Biochemist: What are we starting from, and how does it sit?

The target is the bulb-type lectin domain of the Arabidopsis thaliana G-type lectin S-receptor-like serine/threonine-protein kinase At1g11300: QERAFFSGKLNDSETIVSSFRTFRFGFFSPVNSTSRYAGIWYNSVSVQTVIWVANKDKPINDSSGVISVSQDGNLVVTDGQRRVLWSTNVSTQASANSTVAELLDSGNLVLKEASSDAYLWESF

The starting binder is an antibody Fv: VH: QVQLQESGPGLVKPSQTLSLTCSFSGFSLSTSVLGVGWIRQPSGKGLEWLAHIFRRDDKLYNPSLKSRLTISKDTSKNQVSLKITSVTAADTAVYFCARRNLKGPGLDSWGQGTLVTVSS VL: DIQMTQSTSSLSASVGDRVTITCRASQSIFNSLNWYQQKPGKAVKLLIYWASRLQSGVPSRFSGSGSGTDYTLTISSLQQEDFATYFCQQEFNGRMTFGQGTKLEIK

A model of the two together, with the target as the first chain:
Amino acid sequence: QERAFFSGKLNDSETIVSSFRTFRFGFFSPVNSTSRYAGIWYNSVSVQTVIWVANKDKPINDSSGVISVSQDGNLVVTDGQRRVLWSTNVSTQASANSTVAELLDSGNLVLKEASSDAYLWESF
Amino acid sequence: QVQLQESGPGLVKPSQTLSLTCSFSGFSLSTSVLGVGWIRQPSGKGLEWLAHIFRRDDKLYNPSLKSRLTISKDTSKNQVSLKITSVTAADTAVYFCARRNLKGPGLDSWGQGTLVTVSS
Amino acid sequence: DIQMTQSTSSLSASVGDRVTITCRASQSIFNSLNWYQQKPGKAVKLLIYWASRLQSGVPSRFSGSGSGTDYTLTISSLQQEDFATYFCQQEFNGRMTFGQGTKLEIK
């Protein structure tokens, strides 16, 4: 089934969904636009209802975008040329293998070590 | 059907901790809502969001006040509580609790509010 | 934080008038904008969510519009019960902020 967390990559067609399926995180385009943004929206509302956007100043103009946990344990949005368009940019000793991104039913996206309850970063 | 009601001390002295309780009916944090939160309104002023708490104990706080706020819940009693430490006259306000519904944005049900005055 | 500005703090109108109340965000909020009605001694009431969606039980004379940074609430034919204070509120980025309010008074 769909997952509320990931530790690798999400490509343009992939999403995660919060445990009670209230919110979804992944790439979207605003109505009447081909621009791609990584963001969080209400999963079951028929009108696109976005509550957070990562790369709001640097849209991607095609389907090449990737959301990933980088080698240094940060969540990043990159384009097809591997340019980093947005990053959590936290200073930590965590690595990609020990770090997960999780979408909570509050709509908050959090970055944490798999073995810890403490957040390295949160979207809200 | 859905109802929320705030209770608080009425009067609190400066430097003390303000404790508020929201009791609600017609829904449960265990099954059906995004969260219950607190909003305040100082006399003659606008509304200020304070905090929200959700079913899985996830919490969001107004960042300008976060160091002074603690939100908690008792799901079995249908209650959400807020504590504000080190109060001053600036914390005098009407305090509301309100809920966020699963089906859309916005605070779709509010309590009537309870006045808290911080005074010597 | 995203600042919400309601440039008009008080507005006088008569029953039957068409009234518009404006709200501006300090940055684009992607239609994540709600409108509330507040009357003394009564619970705050959600009127409009997601910029233009009418909350259940709210009369059709209320409507919302806007996009980007600029939003409006319209009451098409003002009724006696509509004299109240109206707040806009954004919830983009998960942190709620409210406009200062616009008090609608009898002319």

Structural biologist: Nothing here has been made or assayed; structures and outcomes alike are computed. HC and LC mark the binder's heavy and light chains, numbered sequentially, and unprefixed residues are the target's.

LC F92 lies against the hydrophobic stretch V50 to V53, while LC N93 pairs backbones with I51. HC R100 hydrogen-bonds to Y42, and CDR-H2 spans F20, S106 and F124. Each trial builds on the baseline, our best design so far.

Biochemist: What happens with HC F54L/L60Y and LC F92V?

Structural biologist: HC F54 touches S106, HC L60 touches F124, and LC F92 covers that hydrophobic stretch. The variant is predicted to bind far worse. No reliable pose emerges; shrinking LC F92 may strip away important packing.

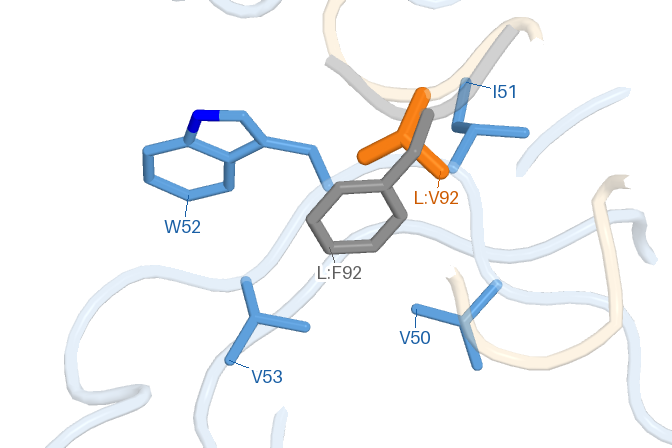
LC F92V beside V50 to V53, with the old side chain gray, the new one orange and target residues blue. These views use one predicted model apiece and draw its polar contacts as dashes; some don't hold up in repeat predictions, and the text doesn't count them.

Biochemist: And HC L34M/R55F/D58H?

Structural biologist: HC L34 meets T22 and Y42, HC R55 meets F20, and HC D58 hydrogen-bonds to S106. These swaps are expected to enhance affinity greatly, giving a new baseline. HC F55 lies against F20 and D105, HC H58 reaches L104, and HC M34 makes no lasting contact. Aromatic packing on F20 plausibly contributes.

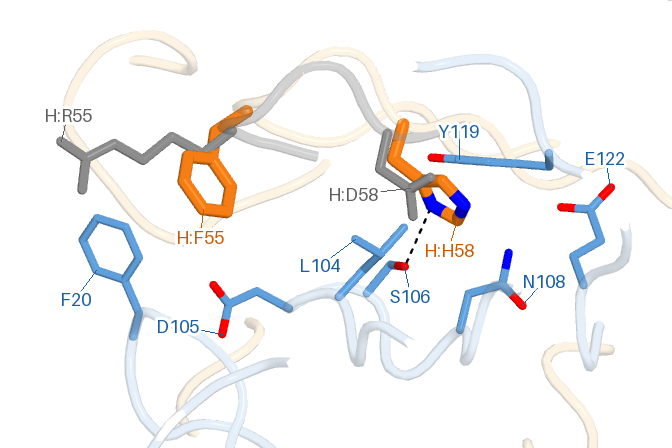
HC D58H/R55F near F20, L104, D105 and S106.

Biochemist: What about HC H58E/K103D with LC Q27W?

Structural biologist: HC H58 rests on L104, while HC K103 grazes T22 and LC Q27 grazes K56. Predicted binding is slightly better, so the swaps stay. HC E58 keeps L104 and hydrogen-bonds to S106 and N108, HC D103 bonds to T22, and LC W27 covers K56. Repulsion between HC E58 and E122 may limit the gain.

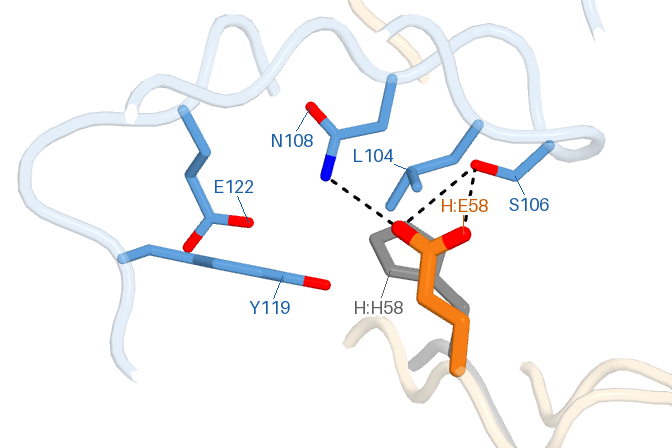
HC H58E among L104, S106, N108 and E122.

Biochemist: How about HC V33Y with LC F30W/N93Y?

Structural biologist: HC V33 touches F20, LC F30 touches P30, V50 and V53, and LC N93 pairs with I51. This trial is expected to reduce affinity. Those contacts survive and the light-chain rings add F28 and W52, but HC E58 loses its N108 bond, so the bulk may shift the fit.

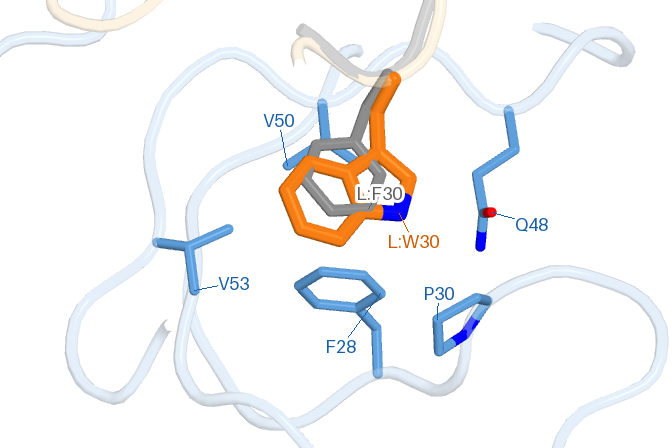
LC F30W beside F28, P30, V50 and V53.

Biochemist: And HC E58D/R100Y/L107F?

Structural biologist: HC E58 bonds to S106 and N108, HC R100 to Y42, and HC L107 has no regular partner. Predicted binding is far worse. HC D58 misses N108, HC Y100 still bonds to Y42, and HC F107 stays unengaged. The shorter acid or lost arginine may matter.

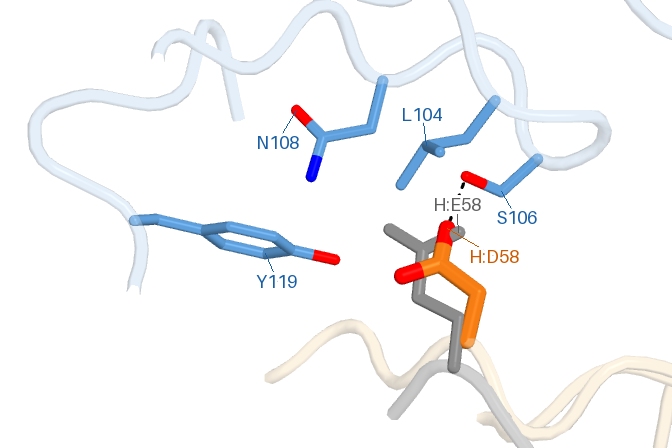
HC E58D near L104, S106 and N108.

Biochemist: What does LC N93I/G94F do?

Structural biologist: LC N93 pairs with I51, and LC G94 skims F124. The swaps are expected to reduce affinity sharply. Both new residues reach W52, and LC F94 packs widely, yet HC R100 loses its Y42 bond. Filling this space may displace the heavy chain.

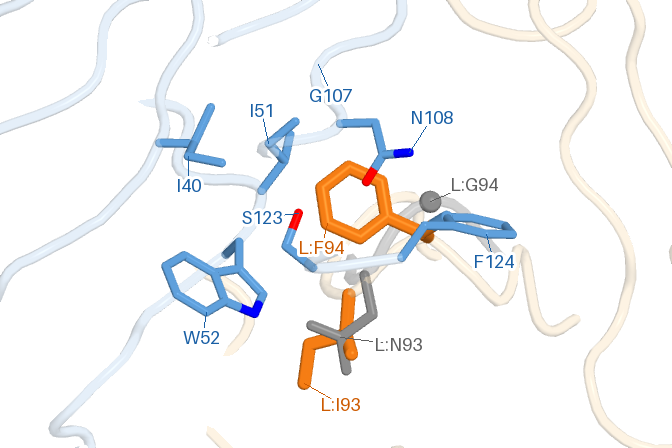
LC G94F/N93I near I51, W52, N108 and F124.

Biochemist: And HC R56F/G104Y?

Structural biologist: HC R56 touches F20 and forms a salt bridge with D105; HC G104 brushes Y42. This design is predicted to bind far worse. Its placement is uncertain, so lost charge pairing and crowding in CDR-H3 are only guesses.

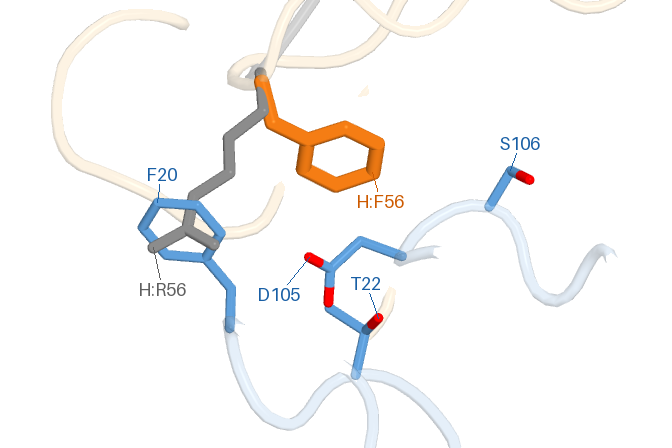
HC R56F near F20 and D105, with the old binder overlaid on the new pose.

Biochemist: What about HC D103K with LC N31G?

Structural biologist: HC D103 bonds to T22; LC N31 touches V47 and bonds to Q48's backbone. The pair is expected to enhance affinity slightly and joins the baseline. HC K103 bonds to F20's backbone, while LC G31 only grazes T49. Glycine may let its neighbours settle, since LC W50 gains S44 and V47.

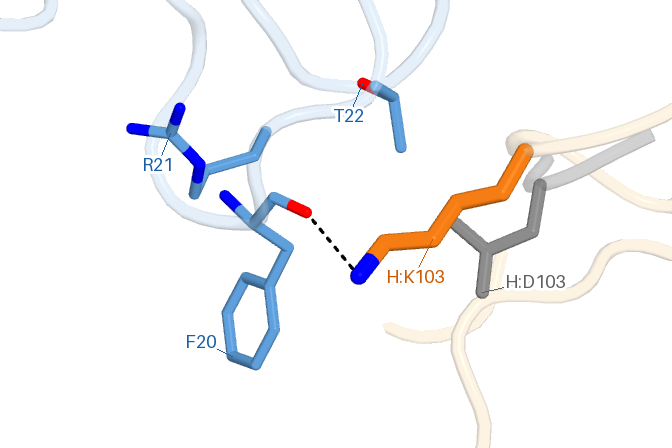
HC D103K beside F20, R21 and T22.

Biochemist: And HC R56I with LC E91W/R95W?

Structural biologist: HC R56 engages F20 and D105, LC E91 hydrogen-bonds to Y42, and LC R95 skims F124. Predicted binding is far worse, with no dependable pose. Replacing these charged residues with hydrophobic ones probably sacrifices useful polar contacts.

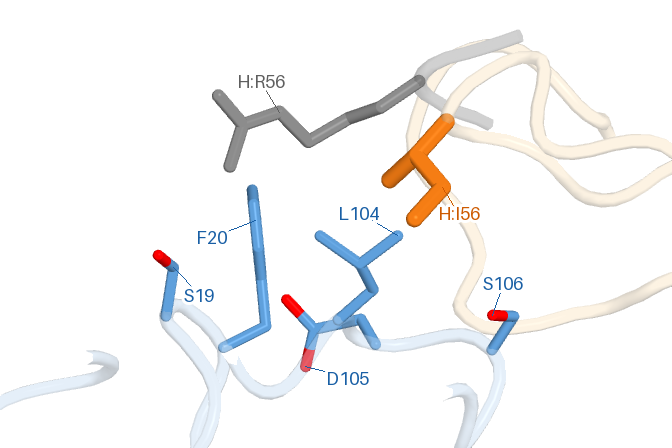
HC R56I near F20, D105 and S106.

Biochemist: How does HC R100P with LC R53K/E91Q fare?

Structural biologist: HC R100 and LC E91 both bond to Y42; LC R53 bonds to S46 and touches V47. The trial is expected to reduce affinity greatly. All those hydrogen bonds vanish, a likely cause, although Y42 finds the backbone of HC G104.

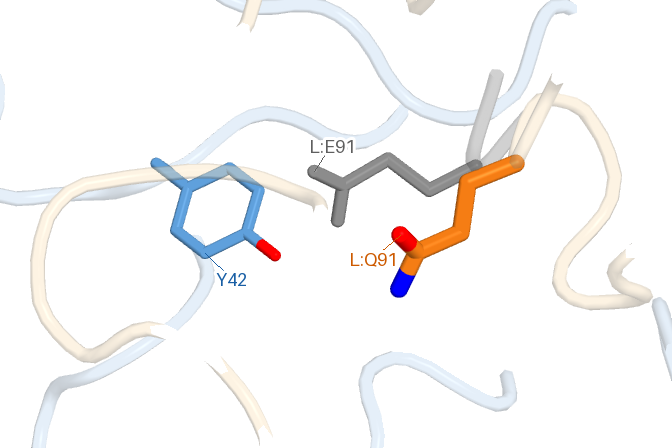
LC E91Q beside Y42.

Biochemist: And HC M34L/F55R/E58D?

Structural biologist: HC M34 is unengaged, HC F55 covers F20 and D105, and HC E58 reaches L104, S106 and N108. Restoring the starting residues gives far worse predicted binding. HC R55 misses D105, HC D58 misses N108, and HC R100 releases Y42, suggesting the heavy chain seats differently.

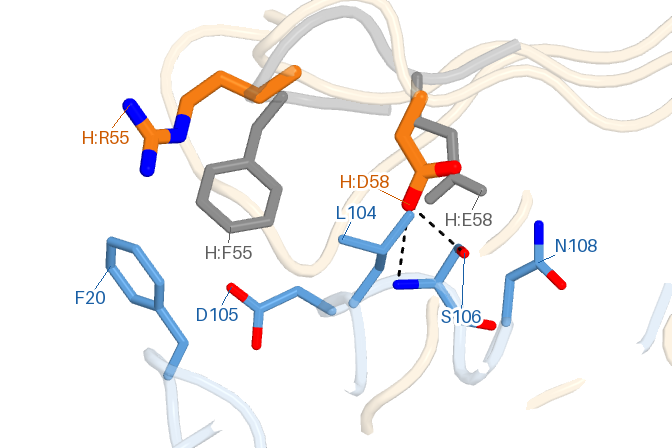
HC E58D/F55R near F20, D105, S106 and N108.

Biochemist: What about LC I29M/W50V?

Structural biologist: LC I29 grazes the target's V50, while LC W50 spreads over Y42, S44, V47 and T49. This variant is predicted to bind better and becomes the baseline. LC V50 keeps only V47, and LC M29 has no stable partner. However, HC P105 gains Y42 and LC E91 gains I51, so removing bulk may help neighbouring loops close in.

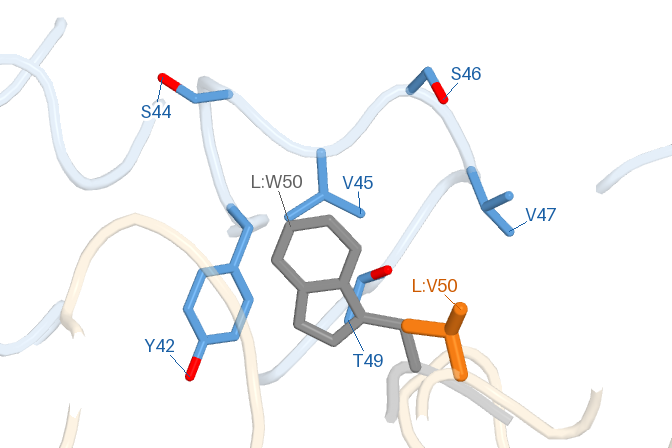
LC W50V beside Y42, S44, V47 and T49.

Biochemist: And HC E58L/R100F with LC R53P?

Structural biologist: The old residues hydrogen-bond to S106, Y42 and S46, respectively. The swaps are expected to reduce affinity. HC L58 and LC P53 still touch the target, unlike HC F100, but none of these side chains can hydrogen-bond, which probably explains the loss.

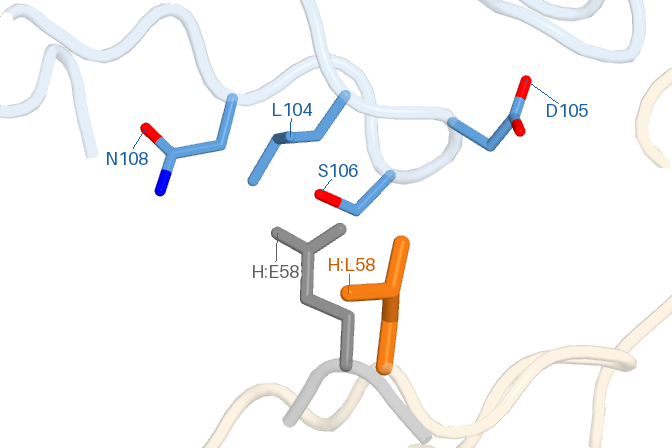
HC E58L near L104, D105 and S106.

Biochemist: How about HC E58D/L60H with LC G94L?

Structural biologist: HC E58 holds L104 and S106; HC L60 meets F124, which LC G94 skims. Predicted binding is worse. HC H60 keeps F124 and LC L94 adds packing, but HC D58 loses L104, and LC E91 loses its packing against Y42 and I51. Bulk at LC 94 may again disturb the fit.

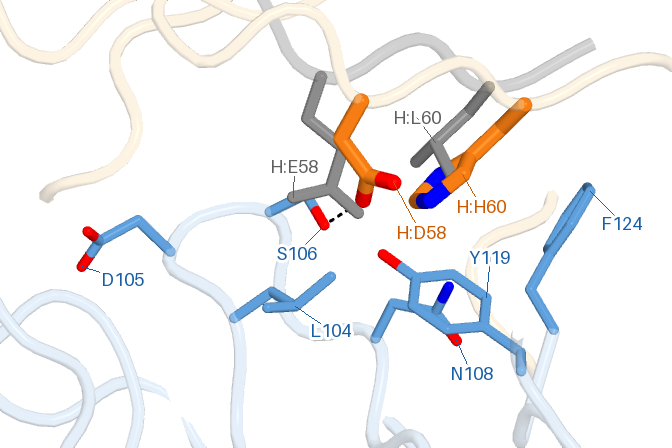
HC E58D/L60H near L104, S106 and F124.

Biochemist: And HC E58D with LC M29I/M96L?

Structural biologist: HC E58 holds L104 and S106; neither methionine consistently meets the target. The design is predicted to bind worse. HC D58 keeps its S106 bonds but loses L104, and the light-chain replacements hardly make contact. Shorter reach or altered loop support could be responsible.

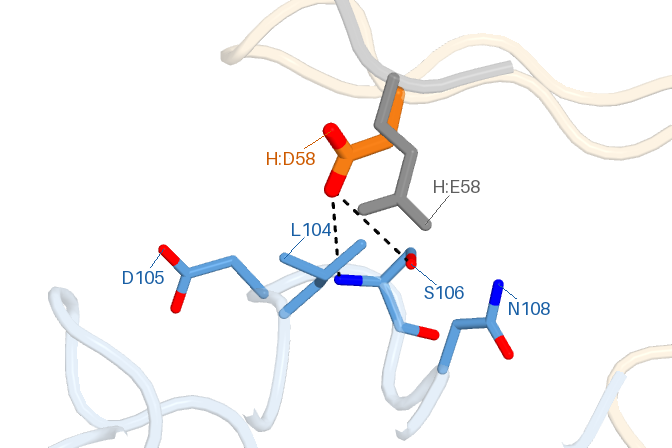
HC E58D beside L104, D105 and S106.

Biochemist: What does HC F55R with LC G31N do?

Structural biologist: HC F55 covers F20 and D105, and LC G31 brushes T49 and V50. This pair is expected to reduce affinity. LC N31 regains V47 and Q48, but HC R55 loses D105 and LC F30 loses V53. The lost packing may outweigh the gains.

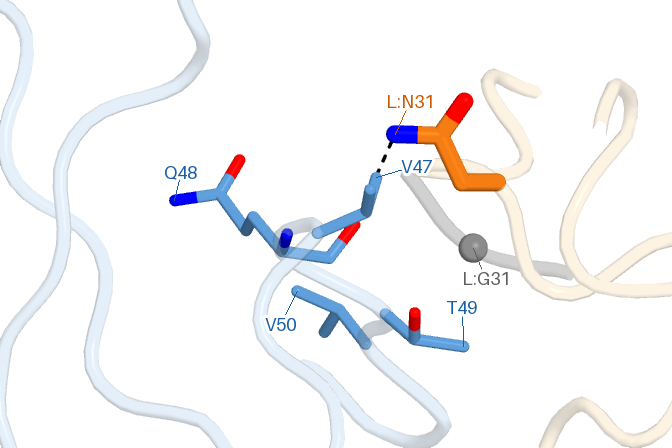
LC G31N beside V47, Q48, T49 and V50.

Biochemist: And HC E58H/G104T with LC N93G?

Structural biologist: HC E58 holds L104 and S106, HC G104 grazes Y42 and V45, and LC N93 pairs with I51. Predicted binding is worse. The latter two positions keep their contacts, while HC H58 retains only L104. Lost S106 bonds or a looser CDR-L3 may be the cost.

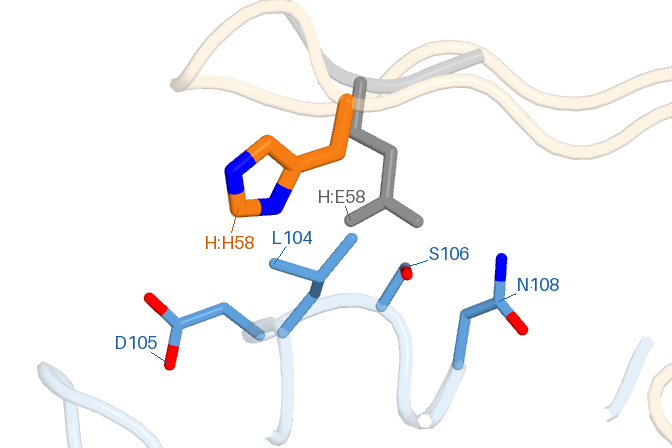
HC E58H near L104, S106 and N108.

Biochemist: What about HC F55M/L102G?

Structural biologist: HC F55 covers F20 and D105, and HC L102 touches T22. Predicted affinity is essentially unchanged, so the baseline stands. HC M55 keeps F20; HC G102 lets go of T22, but HC M34 picks up T22 and F23, perhaps compensating.

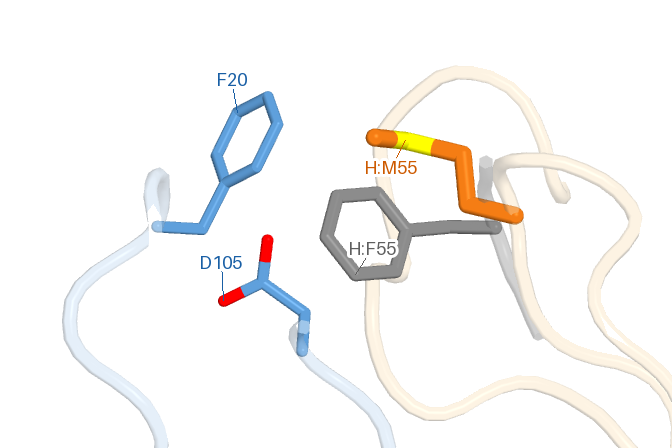
HC F55M beside F20 and D105.

Biochemist: Which design comes out best?

Structural biologist: The one carrying HC L34M/R55F/D58E and LC Q27W/I29M/N31G/W50V, which is predicted to bind far better than the start, in a confidently modelled pose.

Its sequence is: VH: QVQLQESGPGLVKPSQTLSLTCSFSGFSLSTSVMGVGWIRQPSGKGLEWLAHIFFRDEKLYNPSLKSRLTISKDTSKNQVSLKITSVTAADTAVYFCARRNLKGPGLDSWGQGTLVTVSS VL: DIQMTQSTSSLSASVGDRVTITCRASWSMFGSLNWYQQKPGKAVKLLIYVASRLQSGVPSRFSGSGSGTDYTLTISSLQQEDFATYFCQQEFNGRMTFGQGTKLEIK

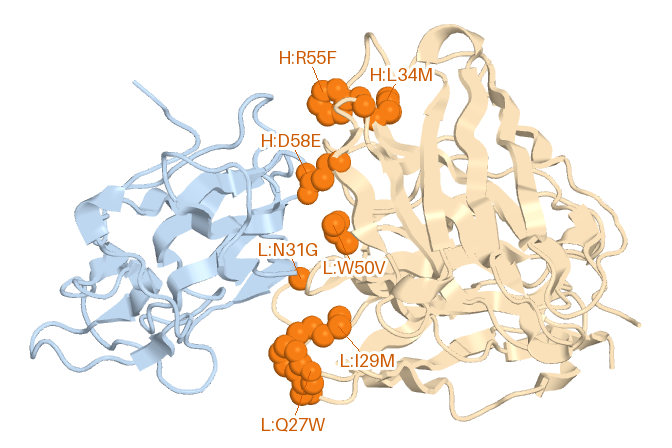
The final complex, with the target pale blue, the binder pale orange and side chains that differ from the start as orange spheres.

Biochemist: So what does this target want from a binder?

Structural biologist: The swaps come in groups, so individual preferences are inferences. The predictions favor hydrophobic packing in two places: LC F30 and LC F92 around V50 to V53, and phenylalanine, or perhaps methionine, at HC 55 against F20. They also favor polar partners: HC R100 and LC E91 for Y42, LC R53 for S46, and glutamate at HC 58, which bonds to S106 while lying against L104. HC R56 stays beside F20, and LC 93 pairs with I51 through its backbone.

Small residues at LC 31, LC 50 and LC 94 appear to suit the fit. The predictions argue against crowding CDR-L3 or trading those polar partners for hydrophobic side chains, even when a replacement touches more of the target.